The target is an S24/S26 family peptidase from Streptomyces.

Target sequence: MSALDAVAGRVSGGATVTFRPSGSSMVPLIRSRQQVVVAPVDPAKVEVGDIVLARVAGTVYLHRVSSVDPARKRVQISNNRGRVNGWTSHARVFGICVAVDGVARPGVTDKTRVDEQEAGGVAGRPLGSPQPGAVTRGLRPHSAR

Starting binder, a 63-residue minibinder: MTKAEKNMFYELVEILSPELSKKETKRLIKYYKSKGDKASSTERVTLVALKAVLEEKEHGYPI

Every structure and binding effect described here is computed, and none has been measured.

If we introduce I15->F + I63->V, what we will see is looser predicted binding than in the reference, the best design so far, which at this point is the starting binder. I15, on the binder's first helix, only grazes the target's V135. I63, at the tail end of the chain, does far more: it sits against the target's L4, P21, M26 and L62, and its backbone hydrogen-bonds with S22 and H63. The variant has no reliable predicted placement, so its new contacts are unknown. Valine is smaller than isoleucine and may fill this nonpolar site less well, but the two substitutions came together and the blame can't be divided. The reference stays.

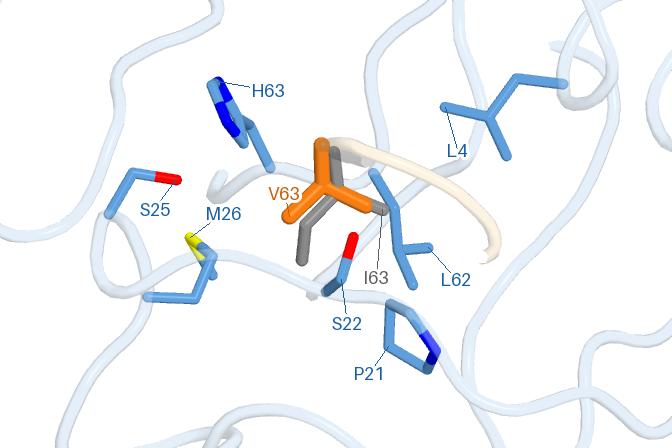
Close-up of I63->V, with the old side chain in gray, the new one in orange and target residues in blue, including L4, P21, M26 and L62. Only one of the repeated predictions is pictured each time, with dashes for its possible hydrogen bonds; the description keeps to bonds found in a majority of the models.

When I63->W is introduced into the reference, binding to the target is predicted to be weakened. This is the same tail residue, now changed alone, and again the model can't place the variant with confidence. Tryptophan is nonpolar enough for neighbors such as the target's L4 and L62, so a plausible reading is that its size is the trouble: the site that holds isoleucine may not have room for two fused rings. We keep isoleucine.

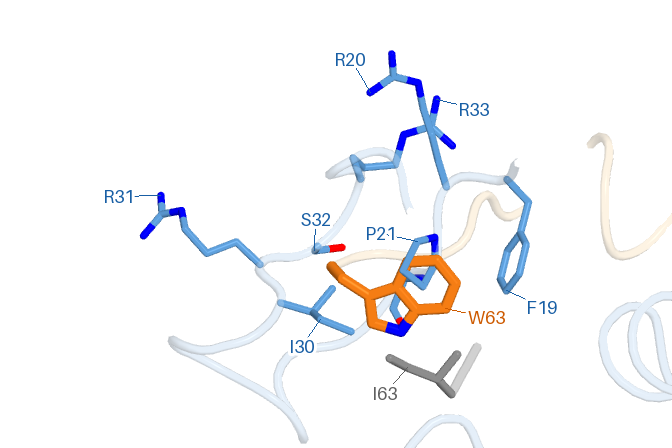
Close-up of I63->W laid onto the earlier design's pose, with target residues including F19, P21, S22 and I30.

Let's talk about A52->M. It is predicted to hurt binding to the target. A52 is on the binder's third helix, where its small side chain lightly touches the target's M1, S2 and A3. No trustworthy pose comes back for the methionine version. Methionine is much longer than alanine, so it may crowd a place where helix and target already lie close together. The reference is unchanged.

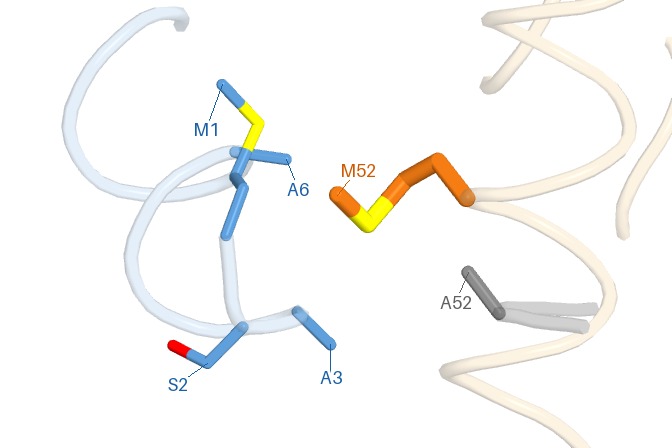
Close-up of A52->M, with the target's M1, S2, A3 and A6.

Relative to the reference, L28->M + Y61->Q is predicted to weaken the association with the target. L28, on the second helix, has no lasting contact with the target. Y61, in the final loop, lies against the target's A3, L4, V7 and F19 and pairs backbone to backbone with S22. The variant's placement is uncertain. Glutamine is polar and would suit those nonpolar neighbors poorly, which makes it the likelier culprit, though this step doesn't separate the two. Neither substitution is kept.

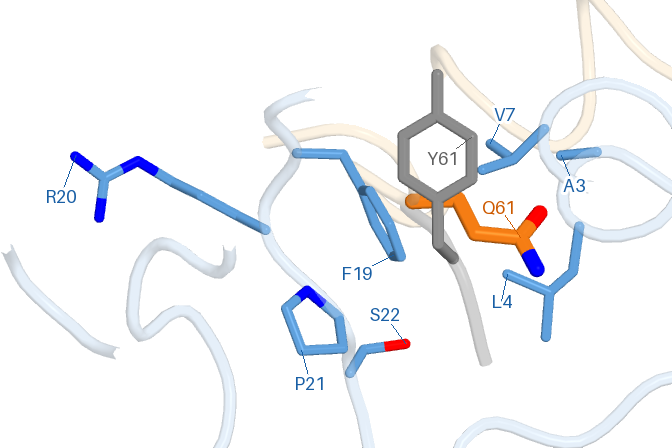
Close-up of Y61->Q laid onto the earlier design's pose, with target residues including A3, L4, V7 and F19.

The binder is altered by P18->E + Y61->M. Its grip on the target is thereby predicted to tighten. P18, on the first helix, has no steady contact before or after. M61 keeps the tyrosine's nonpolar neighbors, the target's A3, L4, V7 and F19, and its backbone gains a second hydrogen bond to S22. The whole pose also shifts: the binder's E14 now forms a salt bridge with the target's R10, while E55 and H59 each lose a hydrogen bond. Methionine is flexible and nonpolar, so it plausibly suits this patch, but the credit remains shared. Both substitutions go into the new reference.

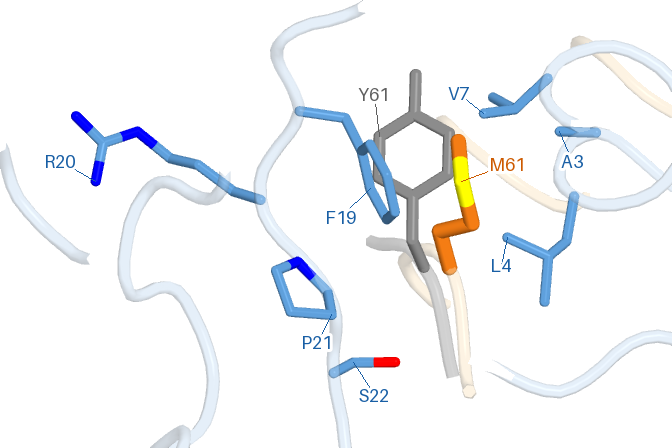
Close-up of Y61->M, with target residues including A3, L4, V7, F19 and S22.

If we introduce V48->F + E56->Y, what we will see is much looser predicted binding. Both residues are on the third helix. V48 just brushes the target's M1, and E56 rests against A3. The variant's pose can't be trusted, so we can't say where the rings go. Both replacements are bulky aromatics, and crowding is a fair guess, but nothing here tells us which one does the damage. The reference stays.

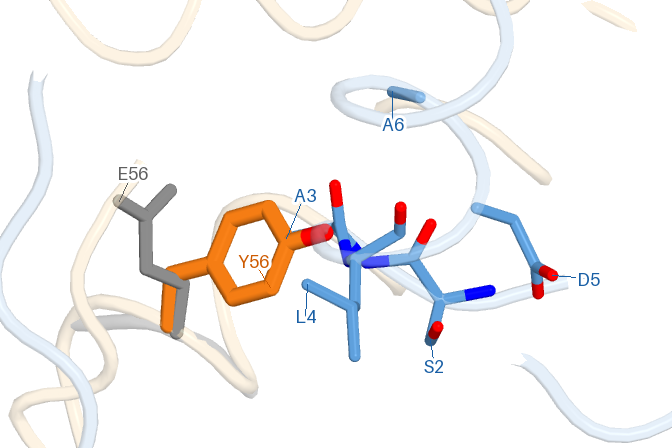
Close-up of E56->Y laid onto the earlier design's pose, with the target's S2, A3, L4, D5 and A6.

When E14->P is introduced into the reference, binding to the target is predicted to be greatly weakened. E14, on the first helix, lies along the target's R10 and forms a salt bridge with it. Proline has no charge, so that attraction must go, which may be part of the loss. The model offers no dependable pose to show what replaces it. Glutamate stays at 14.

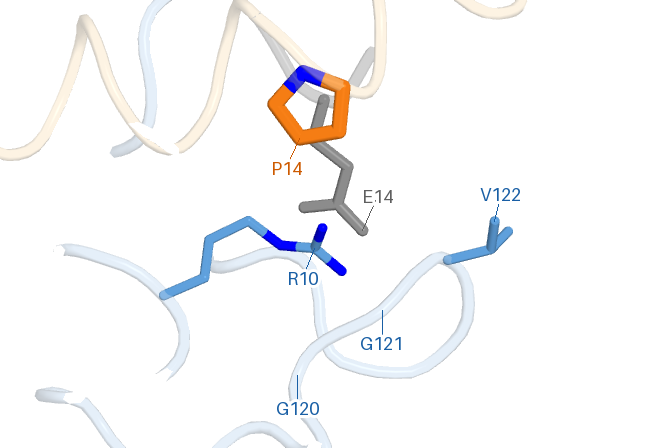
Close-up of E14->P laid onto the earlier design's pose, with the target's R10, G120, G121 and V122.

Let's talk about E19->A. It is predicted to help binding to the target. E19, near the end of the first helix, has only a light touch on the target's T136 and R140, and A19 has no steady contact at all. The pose shifts again: the binder's P62 comes to rest on R140, while I15 leaves P132. Giving up a negative charge near an arginine would not normally be expected to help, and these contacts don't fully explain why it does. A19 joins the reference.

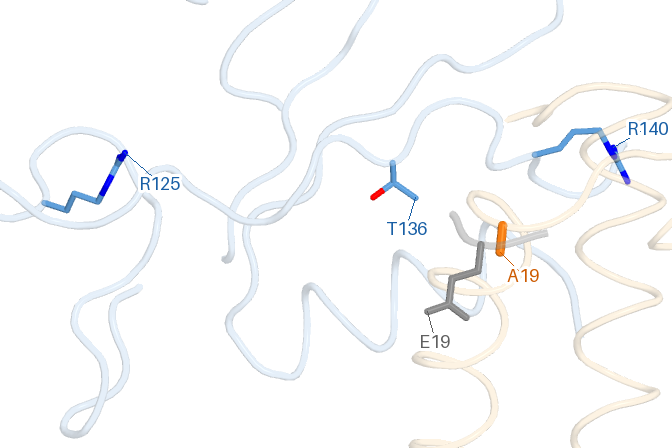
Close-up of E19->A, with the target's R125, T136 and R140.

Relative to the reference, E56->Y is predicted to weaken the association with the target by a large margin. Now the tyrosine is tested alone, and this time its pose is clear. Y56 still reaches A3 and adds L139, R140 and P141, with side-chain hydrogen bonds to the backbone of L139 and R140. Meanwhile E14 comes off R10 and P62 comes off R140. More contacts at one position don't mean a better interface, and those two losses may be part of the price. Glutamate is kept.

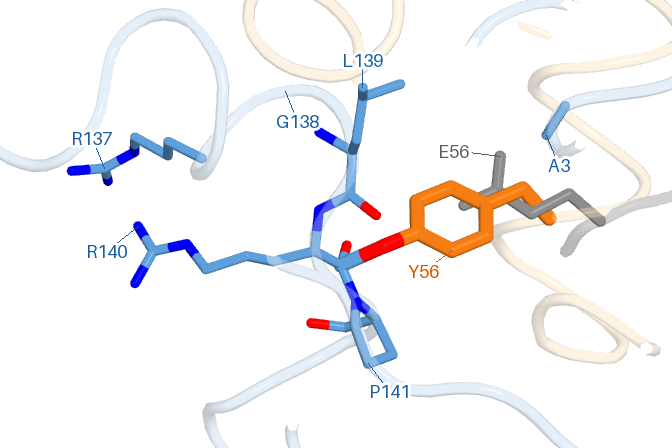
Close-up of E56->Y, with the target's A3, R137, G138, L139, R140 and P141.

The binder is altered by E55->V. Its grip on the target is thereby predicted to loosen severely. E55, on the third helix, forms a salt bridge with the target's R140. Valine is uncharged and can't replace that, which is a reasonable explanation for the loss, although the variant's own pose is too uncertain to inspect. The reference keeps E55.

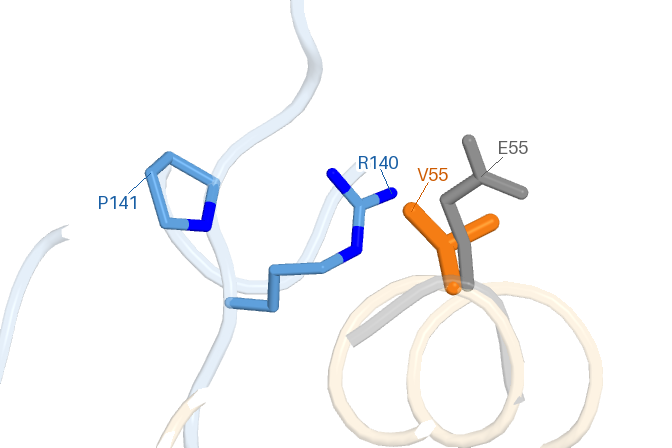
Close-up of E55->V laid onto the earlier design's pose, with the target's R140 and P141.

If we introduce M61->Y, what we will see is much looser predicted binding. This puts the original tyrosine back, alone, in the current reference. Y61 still covers the target's A3, L4, V7 and F19, but it loses M61's contact with L139 and one of its two backbone hydrogen bonds to S22. Elsewhere, V13 leaves A3 and P62 leaves R140. Tyrosine is rigid and carries a polar hydroxyl, so it may adapt less well here than methionine. In this background, then, methionine itself is clearly favored, and it stays.

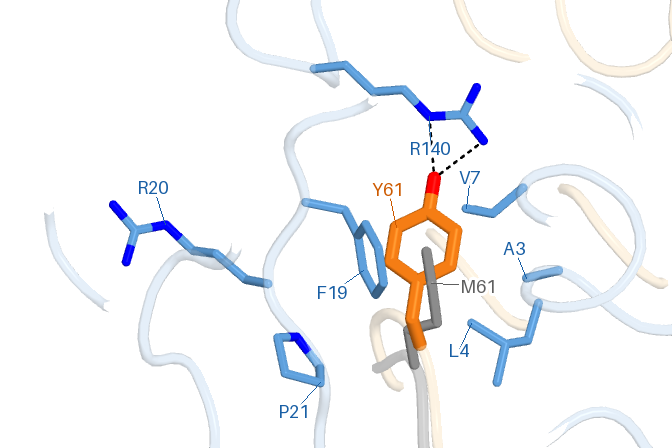
Close-up of M61->Y, with target residues including A3, L4, V7, F19 and R140.

When P62->W is introduced into the reference, binding to the target is predicted to be greatly weakened. P62, in the final loop, rests on the target's R140, P141 and S143. The tryptophan version has no settled pose. It is far larger than proline, and it sits between two residues, M61 and I63, that are both in close contact with the target, so its bulk may disturb them. Proline is kept.

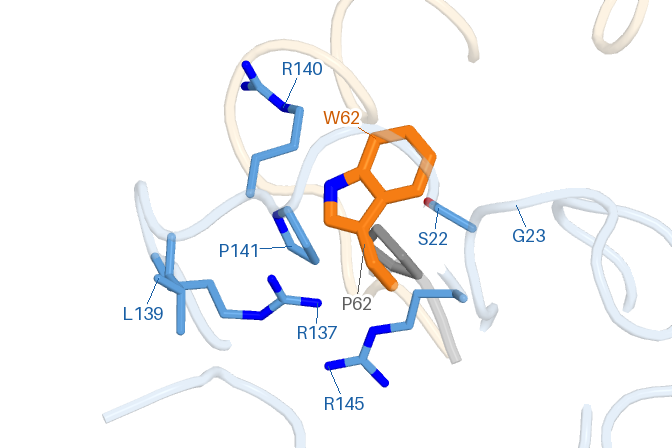
Close-up of P62->W, with target residues including S22, L139, R140, P141 and R145.

Let's talk about E56->D. It is predicted to hurt binding to the target badly. Aspartate has the same negative charge as glutamate and is just one carbon shorter, yet the model loses confidence in the pose. Charge alone is evidently not enough at 56. The shorter side chain may no longer reach its place against A3. The reference keeps E56.

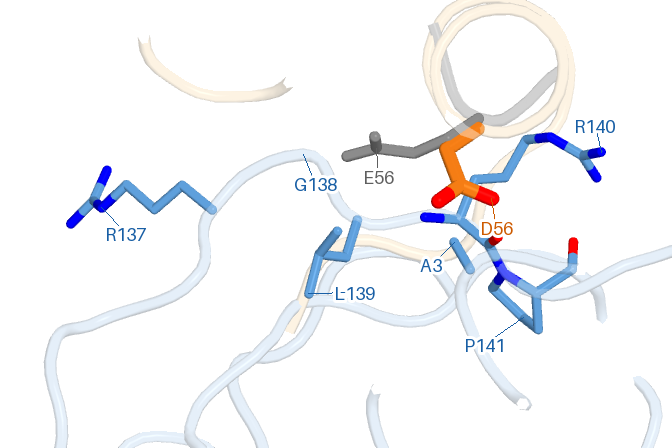
Close-up of E56->D laid onto the earlier design's pose, with target residues including A3, L139, R140 and P141.

Relative to the reference, E14->P is predicted to strengthen the association with the target. We have seen this substitution before, when residue 19 was still glutamate; now it is alanine. P14 stays against R10 but gives up the salt bridge, so the contacts don't explain the gain. What the pair of steps does show is that the value of a substitution can depend on the background around it. P14 enters the reference.

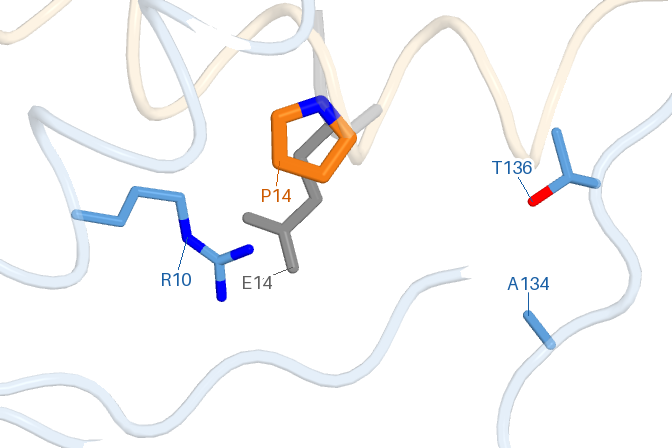
Close-up of E14->P, with the target's R10, A134 and T136.

The binder is altered by V13->Y + E56->W. Its grip on the target is thereby predicted to loosen greatly. V13, on the first helix, nestles against the target's A3 and A6, and E56 also lies on A3. No firm pose emerges for the variant. Two large aromatic rings arriving near the same small alanine could well crowd it, but the step can't say which matters more. Both original residues stay.

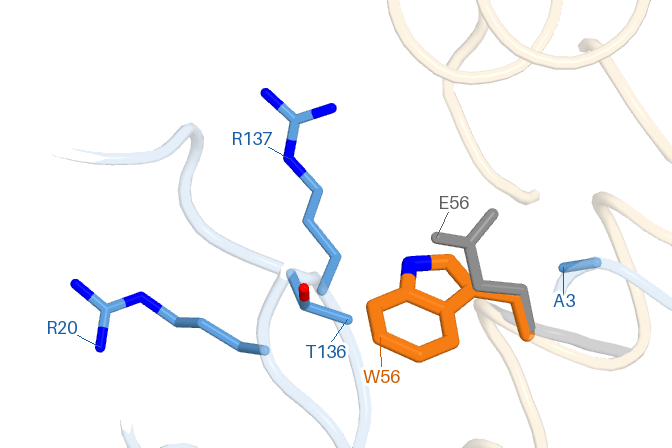
Close-up of E56->W laid onto the earlier design's pose, with the target's A3, R20, T136 and R137.

If we introduce E11->N, what we will see is tighter predicted binding. Residue 11, on the first helix, makes only a faint contact with the target's R10, and that is equally true of glutamate and asparagine. Losing a negative charge beside an arginine should, if anything, cost a little, so the contacts leave this gain unexplained. N11 is carried forward.

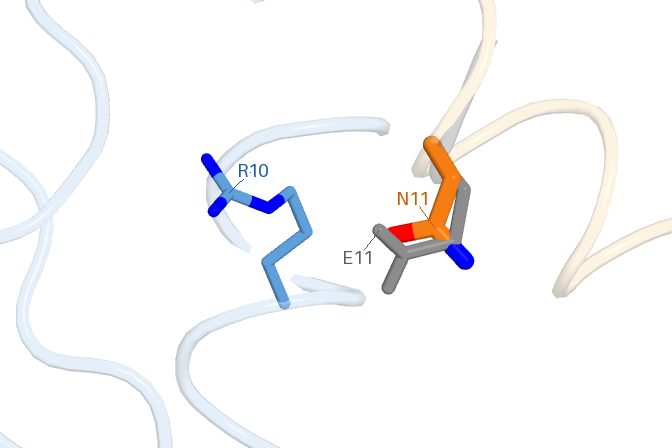
Close-up of E11->N, with the target's R10.

When N11->T is introduced into the reference, binding to the target is predicted to be essentially unchanged. Threonine loses even the faint touch on R10. Since nothing much follows, that touch probably contributes little. The reference keeps asparagine.

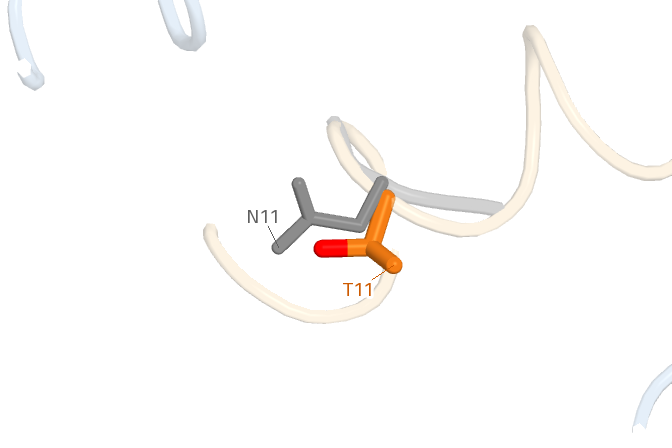
Close-up of N11->T, with the old binder laid onto the new pose and no target residue close enough to be drawn.

Let's talk about H59->D. It isn't predicted to change binding to the target appreciably. H59, on the third helix, lightly touches S22 and L139. D59 appears to do much more: it lies against L139 and R140, pairs with both through the backbone, and forms a salt bridge with R140. The opposite charges make that bridge sensible, yet no overall gain is predicted; perhaps something else offsets it. Histidine remains.

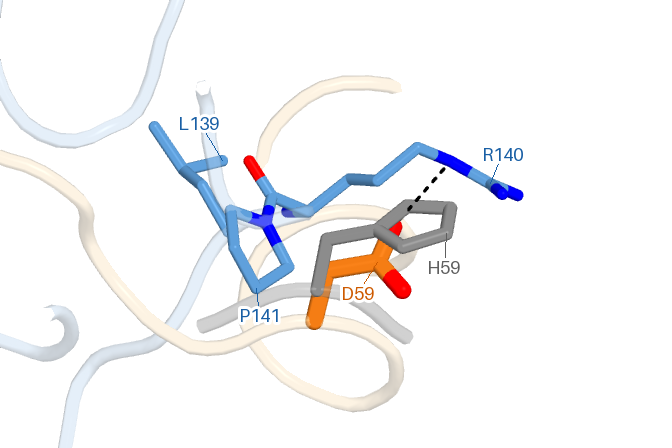
Close-up of H59->D, with the target's L139, R140 and P141.

The best design overall is therefore the reference that already carried N11. It differs from the starting binder by E11->N, E14->P, P18->E, E19->A and Y61->M, and it is predicted to bind far better, with a confident interface.

Final binder: MTKAEKNMFYNLVPILSEALSKKETKRLIKYYKSKGDKASSTERVTLVALKAVLEEKEHGMPI

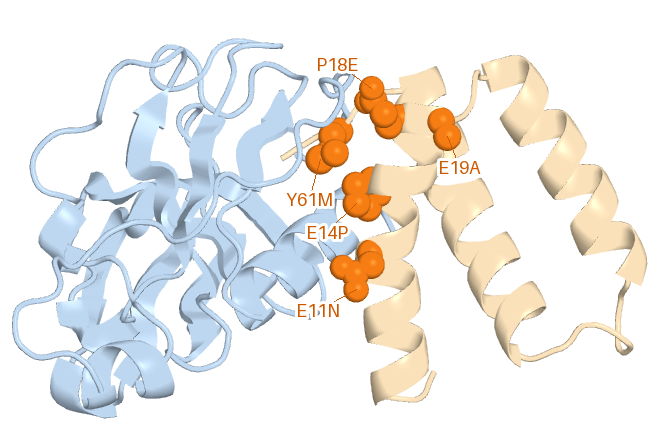
The whole final complex, with the target in pale blue, the binder in pale orange and the side chains that differ from the start as orange spheres.

What does this target want from a binder? The predictions favor a nonpolar tail laid over the target's A3, L4, V7, F19, P21, M26 and L62. Position 61 needs a flexible, nonpolar side chain: methionine clearly beats tyrosine when tested alone, while glutamine fared badly only in company. Position 63 favors isoleucine; tryptophan fails alone, and valine's failure is shared with another substitution. Between them, P62 should not become tryptophan.

On the first helix, F9, Y10 and V13 cover the target's first helix around M1, D5, A6 and G9. F9 and Y10 were never varied, so their importance is inferred from contacts alone. Proline at 14 is favored only with alanine at 19, and position 11 accepts asparagine or threonine equally well.

On the third helix, keep alanine at 52 and glutamate at 55 and 56. At 56, tyrosine and aspartate each fail alone, so neither added bulk nor charge by itself is the answer. Position 59 tolerates histidine or aspartate.

Above all, avoid forcing large aromatics into close-packed places, and don't judge a substitution by its number of contacts. Here, some substitutions that add contacts are predicted to bind no better or much worse, and some that lose them are predicted to bind better.